Side-chain swaps in a minibinder against Peptidase M15A

The site on Peptidase M15A from Pseudomonadota posed the problem of gripping a largely polar surface. A few aromatic and aliphatic side chains lay among charged groups and glycine-containing loops, and any polar group a binder covered would need a substitute for the water it lost.

Target sequence: MQLTKNFTLAEMVRSATAERKEYREQFDPPEDIKENLIELCTHILQPLRNIVGQPIFVNSGYRCPRLNKDIGGKKNSQHLTGQAADLQATGEMSNTFLYRAILDNKLPFDQLIWEYGDDTEPEWVHVSYSSRNRREVFRV

Starting binder, 94 residues: MDIFSVIMALDDVKPNPKFRKELQEERKKYSEEEKKLLKKFFRKYFPYRIEGLLLEEIFKKIEKSDFSEEEKKILKRIIKKVIKLYEEFEKENQ

All structures and all effects of sequence changes came from computational prediction, with nothing measured. The binder met the target through its first three helices and adjoining loops. Each variant was made from, and compared with, the best design up to that point, called the reference.

1. M1L+M8R+R43K was predicted to weaken binding. In the starting binder, Met1 had rested on target Gln88, Met8 on target Glu123, and Arg43 on target Gly91 and Glu92. The variant could not be placed reliably, so the loss could not be traced to any one swap.

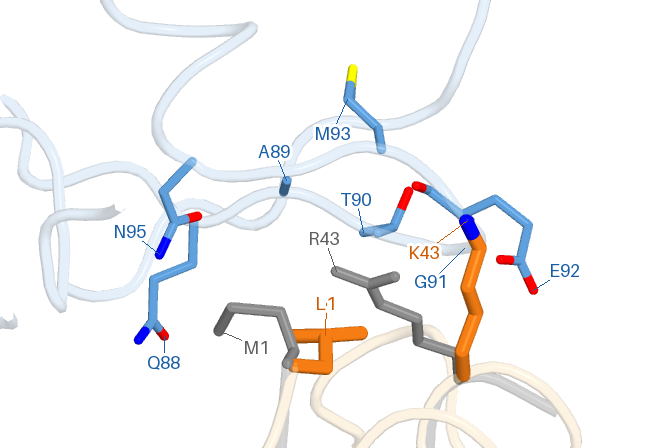
M1L and R43K laid onto the earlier pose near target Gln88, Gly91 and Glu92, with old side chains gray, new ones orange and target residues blue. Each close-up shows one of several predicted models, with close polar atoms joined by dashes; the text goes by what most predictions agree on, which may be fewer bonds.

2. M8N+R20Y+R49P also weakened predicted binding. Besides replacing Met8, it removed two binder arginines: Arg20 in helix 2, hydrogen-bonded to target Tyr116, and the loop residue Arg49, which lay against target Phe57 and Gln88. No dependable pose emerged to show which mattered.

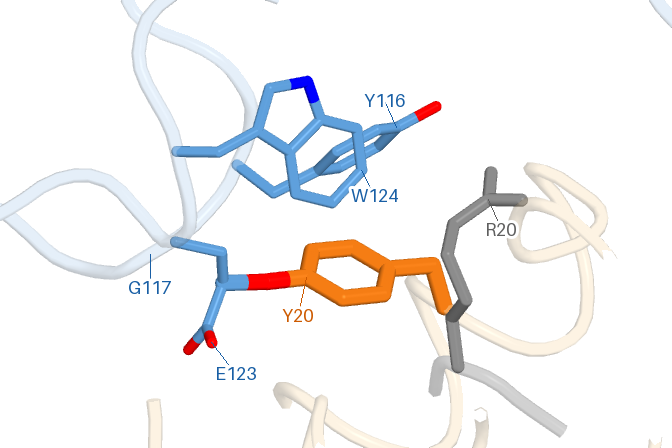
R20Y beside target Tyr116, Gly117, Glu123 and Trp124.

3. With M1R+D11N+R49K, binding was again expected to weaken. Binder Asp11, in the loop after helix 1, had hydrogen-bonded to target Ser15 and Thr17, while the other two positions touched target Gln88. All three swaps preserved or added positive charge overall, but the pose was too uncertain to support an explanation.

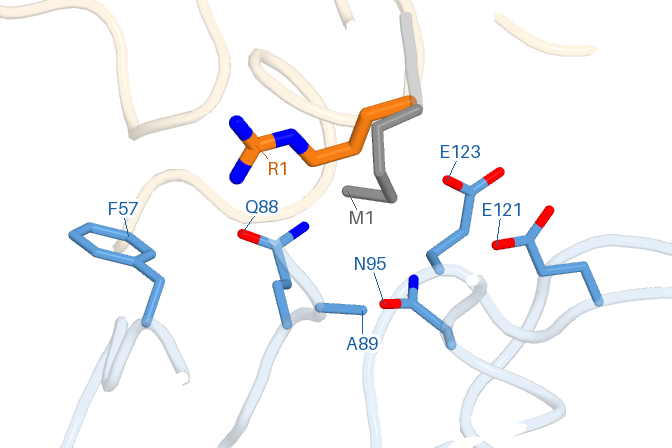
M1R near target Phe57, Gln88 and Glu123.

4. A9Q alone was predicted to weaken binding, leaving the starting design as the reference. Binder Ala9, in helix 1, had sat against target Trp124 with its backbone hydrogen-bonded to target Asn59. Glutamine gave no reliable pose, perhaps because so close a backbone approach left little room for a longer side chain.

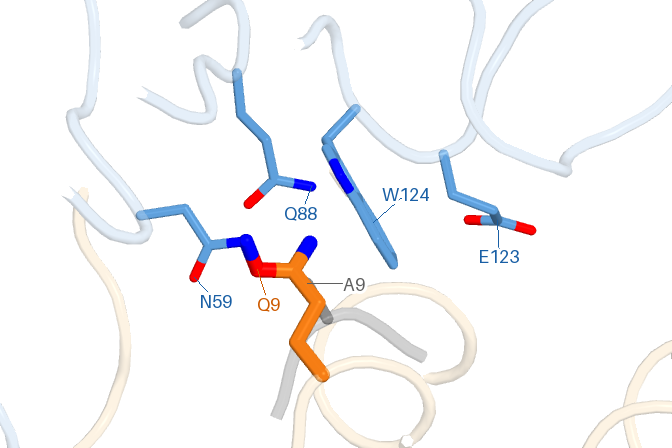
A9Q with target Asn59, Gln88 and Trp124.

5. R43A strengthened predicted binding and became the reference. In binder helix 3, arginine had lain across target Gly91 and Glu92, whereas alanine touched only Gly91. Glycine leaves its backbone exposed, and a methyl group could plausibly settle there without the cost of immobilizing a long, flexible chain.

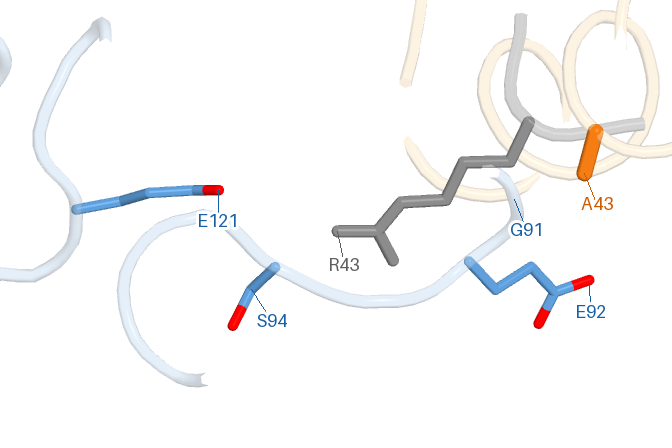
R43A opposite target Gly91 and Glu92.

6. P15Y was predicted to strengthen binding further and was kept. The binder's loop proline had touched only target Ile71. Tyrosine held that contact, extended to target Gly72 and hydrogen-bonded to target Arg63, suggesting that a ring with a polar tip suited this mixed patch. Elsewhere, binder Lys39 recovered a salt bridge to target Glu121 seen in the starting design.

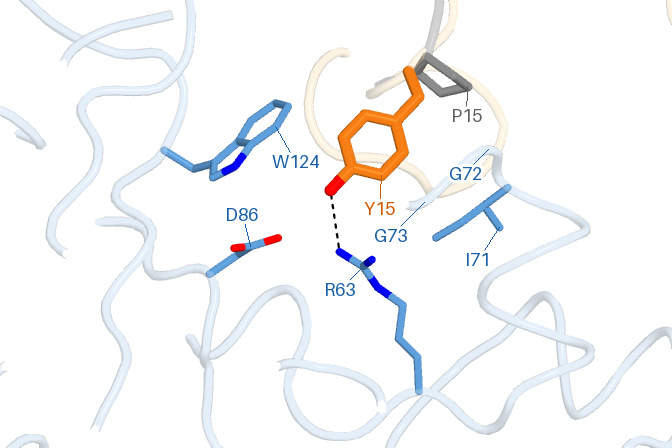
P15Y among target Arg63, Ile71 and Gly72.

7. Predicted binding weakened with R20A. Binder Arg20 had leaned on target Tyr116, and alanine made no lasting contact. Binder Ser5 picked up a hydrogen bond to target Glu123, but this apparently did not make up for the lost reach from helix 2. Arginine stayed.

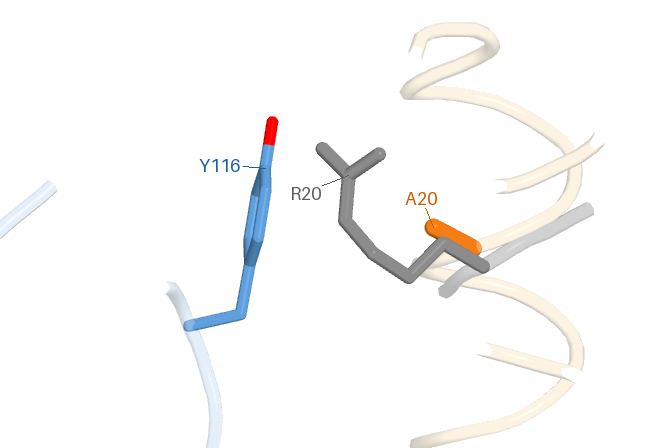
R20A beside target Tyr116.

8. Y15L+R27V+Y48D was predicted to weaken binding sharply. Binder Leu15 still covered target Ile71 and Gly72 but could not hydrogen-bond to Arg63. Binder Val27 gave up a marginal contact with target Glu123, and Asp48 only grazed target Pro55 and Phe57, where tyrosine had rested on Pro55. Binder Asp11 also left target Ile71. Either lost tyrosine could have been costly, but their effects were not separated.

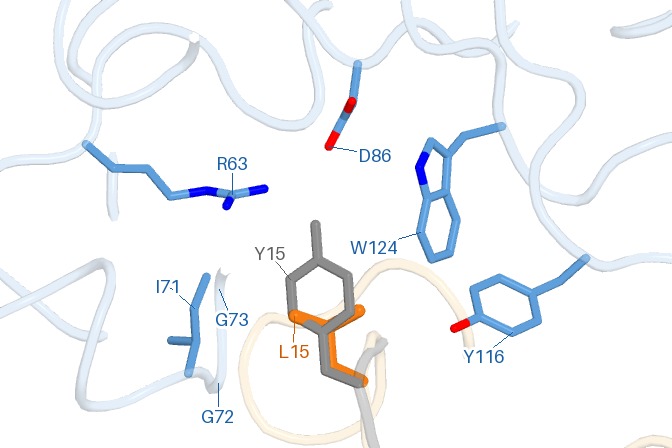
Y15L near target Arg63, Ile71 and Gly72.

9. M8L+D11E+I50R strengthened modelled binding, and all three swaps were carried forward. Binder Leu8 lay on target Glu123 as methionine had. The reference's Asp11 had hydrogen-bonded only to target Thr17, whereas Glu11 bonded to target Ser15 and Thr17 and to the backbone of Ala16 and Thr17. Its extra methylene probably brought the carboxylate to the start of that target helix, where free backbone NH groups welcome an anion. Binder Arg50, replacing an isoleucine with no steady contact, reached target Phe57 and hydrogen-bonded to Gln88 and the Ala89 backbone. Binder Ala9 also regained target Trp124. No single swap could be credited.

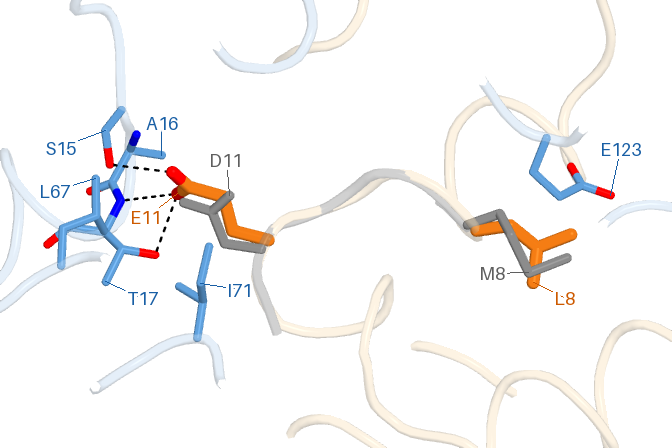
D11E and M8L with target Ser15, Ala16, Thr17 and Glu123.

10. Binding was predicted to strengthen with L10S+Q24K+P47L, which became the reference. In binder helix 2, Gln24 had only brushed target Gly117, while lysine hydrogen-bonded to that backbone and formed a salt bridge with target Glu123. Binder Arg20 also paired with Glu123 as binder Arg27 let go. Position 10 made no steady contact before or after, and Leu47 lost proline's faint touch on target Thr90 and Gly91. The lysine offered the most direct explanation, though it was not tested alone.

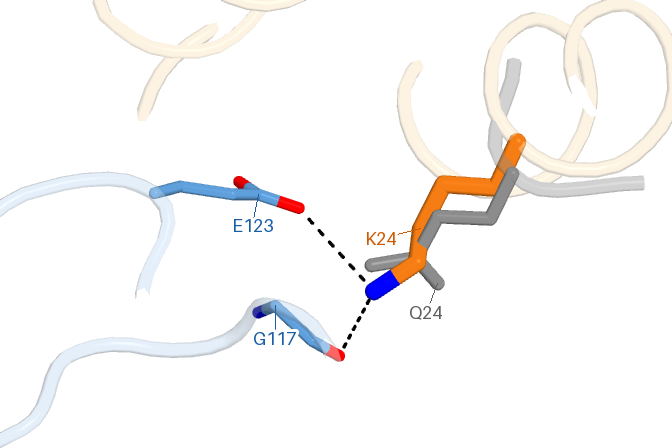
Q24K with target Gly117 and Glu123.

11. A9Y greatly weakened predicted binding. Binder Ala9 had again been tucked against target Trp124, its backbone bonded to target Asn59, and with tyrosine no trustworthy pose was found. Together with the glutamine result, this pointed to a lack of space for either a polar chain or an aromatic ring.

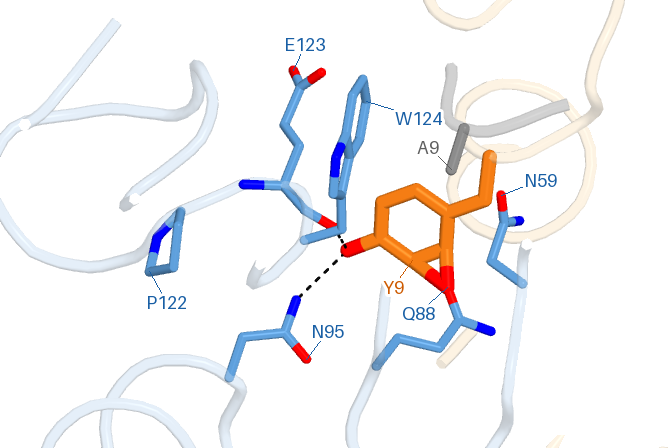
A9Y near target Asn59, Glu123 and Trp124.

12. R50E was expected to weaken binding. In this reference, binder Arg50 only grazed target Ala16, and glutamate gained a salt bridge with target Arg14. However, binder Met1 came off target Phe57 and binder Lys39 off target Glu92. The new ion pair may have been worth less than the contacts lost elsewhere.

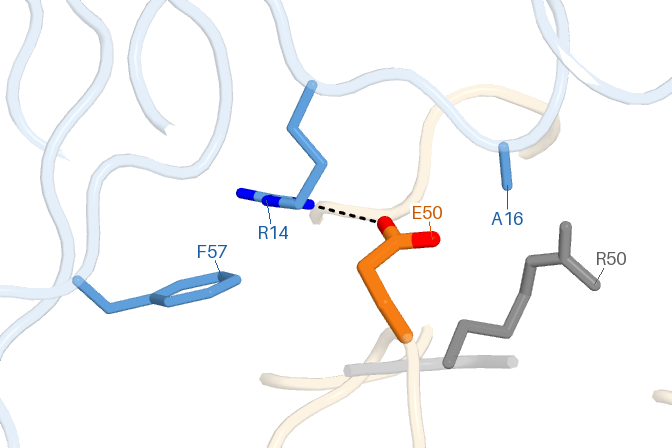
R50E near target Arg14, Ala16 and Phe57.

13. A43H brought a large drop in predicted binding strength. Histidine kept alanine's contact with target Gly91 and even added a hydrogen bond to its backbone. Yet binder Lys39, one helical turn away, lost its hold on target Glu92 and Met93. The bulkier ring may have prevented helix 3 from seating along that loop.

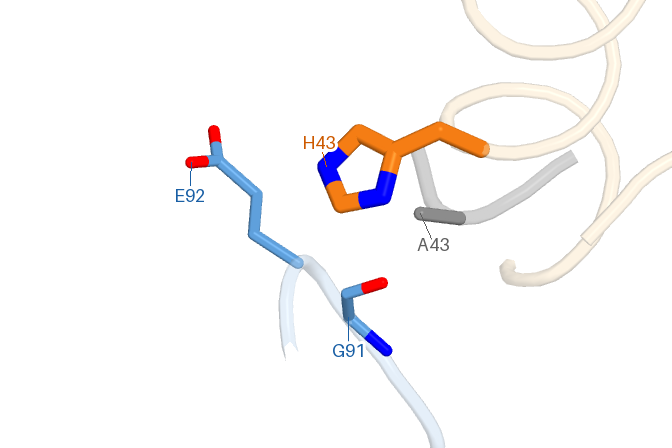
A43H against target Gly91 and Glu92.

14. K14I was predicted to weaken binding severely. The binder's loop residue Lys14 had lain on target Trp124, hydrogen-bonded to Asn59 and formed a salt bridge with Asp86, despite the like charge of target Arg63 nearby. Isoleucine merely rested against Asn59 and Trp124, and the pose shifted: binder Tyr15 moved onto target Ser60, Asp86 and Trp124, while binder Met1 and Ser5 lost target Gln88. The ammonium group seemed to help hold the interface in register.

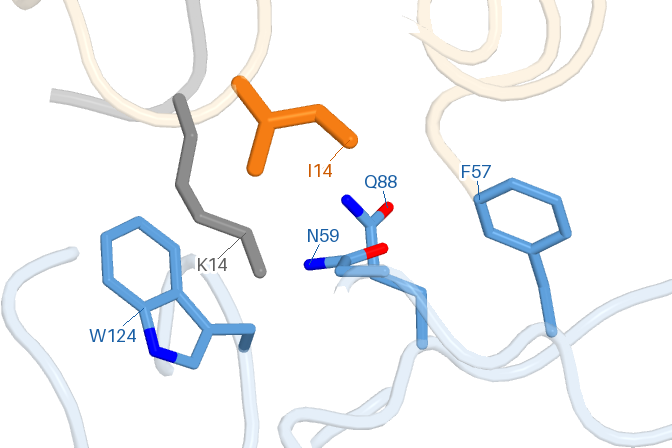
K14I, with the old binder laid onto the new pose, near target Asn59, Gln88 and Trp124.

15. A43K weakened computed binding. Lysine traded alanine's contact on target Gly91 for packing and a salt bridge with target Glu92. Meanwhile binder Met1, Ser5 and Glu11 lost contacts with target Phe57, Gln88 and Ile71, respectively. As with histidine, a larger residue here appeared to buy a local interaction at the expense of the wider fit.

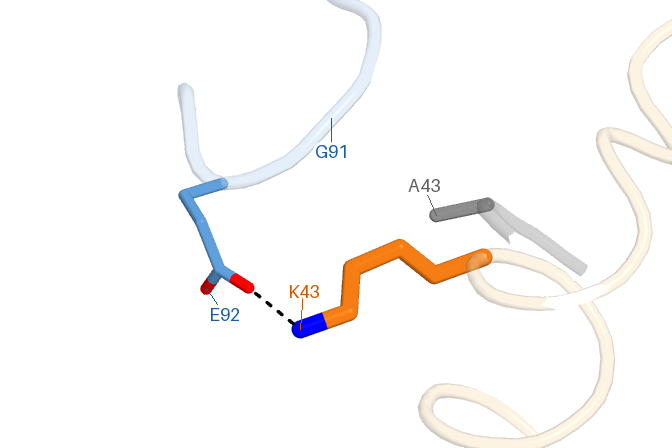
A43K beside target Gly91 and Glu92.

16. For K36E+E57K+L85I, the prediction was weaker binding. These positions, in binder helices 3, 4 and 5, had no steady target contact before or after. Binder Met1 nevertheless lost target Phe57, and binder Lys39 lost target Glu92. The contacts did not reveal how the swaps caused this.

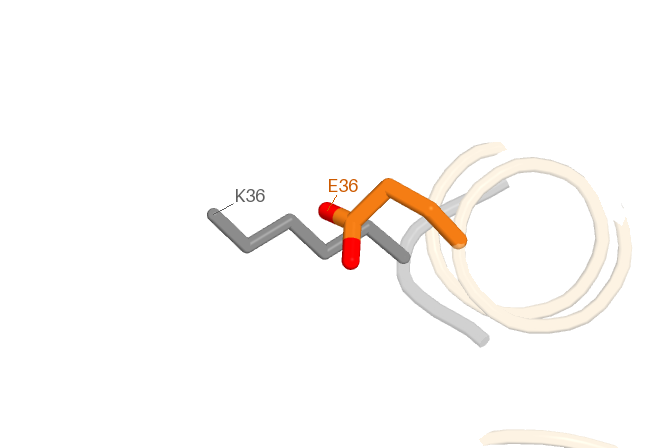
K36E, with no target residue close enough to be drawn.

17. S5L+E11I+K39Y was predicted to weaken binding greatly. Binder Ser5 had bonded through its backbone to target Gln88, binder Glu11 to target Ser15 through Thr17, and binder Lys39 to the backbone of target Glu92 and Met93. Isoleucine could not replace a carboxylate's hydrogen bonds, but with three swaps and no credible pose, the cause remained open.

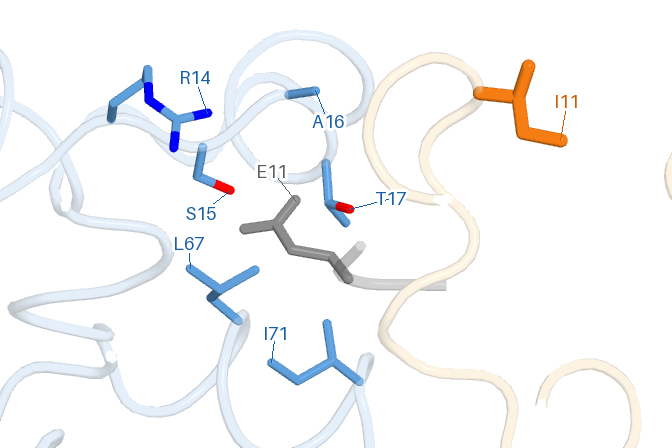
E11I laid onto the earlier pose near target Ser15, Ala16, Thr17 and Ile71.

18. K14F+K24Y+Y48V left predicted binding far weaker. Binder Phe14 touched target Ile71 and Trp124 but lacked lysine's bonds to Asn59 and Asp86. Binder Tyr24 only skimmed target Tyr116, Gly117 and Glu123. Binder Val48 made no steady contact, where tyrosine had lain on target Phe57 and Thr90 and bonded to the Gly91 backbone. New links from binder Ser5 and Arg27 to target Glu123 did not compensate. The result agreed with K14I, although all three swaps may have contributed.

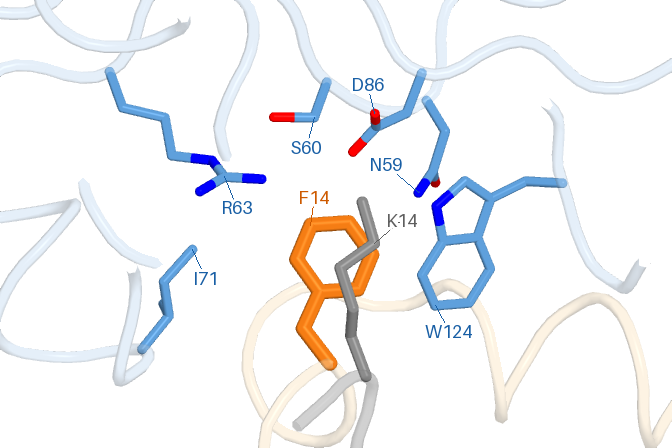
K14F among target Asn59, Ile71, Asp86 and Trp124.

The best design was variant 10, which carried M8L+L10S+D11E+P15Y+Q24K+R43A+P47L+I50R. Its interface was modelled with confidence, and it was predicted to bind far more strongly than the starting design.

Final sequence: MDIFSVILASEDVKYNPKFRKELKEERKKYSEEEKKLLKKFFAKYFLYRREGLLLEEIFKKIEKSDFSEEEKKILKRIIKKVIKLYEEFEKENQ

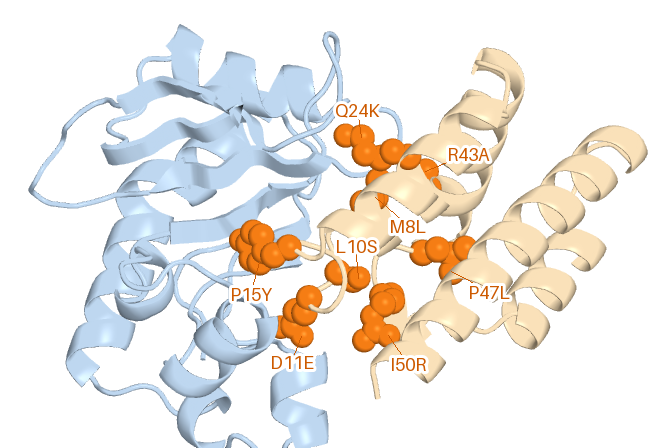
The whole final complex, with the target pale blue, the binder pale orange and the side chains that differ from the start as orange spheres.

The predictions favored a binder whose loop after helix 1 matched the target's polar groups: Lys14 for target Asn59, Asp86 and Trp124, Tyr15 for target Arg63 and Ile71, and Glu11 for target Ser15 through Thr17. On binder helix 2 they favored long basic side chains, Arg20 and Lys24, reaching target Tyr116, Gly117 and Glu123. Binder Lys39 and Tyr48 held the target loop from Thr90 to Met93. Single swaps supported the choices at binder positions 14, 15 and 20, while those at 11, 24, 39 and 48 rested on contacts and combined swaps.

Where the binder's helices came close to the target, the predictions favored alanine, at position 9 against target Trp124 and at position 43 against target Gly91. They disfavored bulk at those two positions, hydrophobic replacements for binder Lys14, and new salt bridges or hydrogen bonds that came with the loss of contacts elsewhere.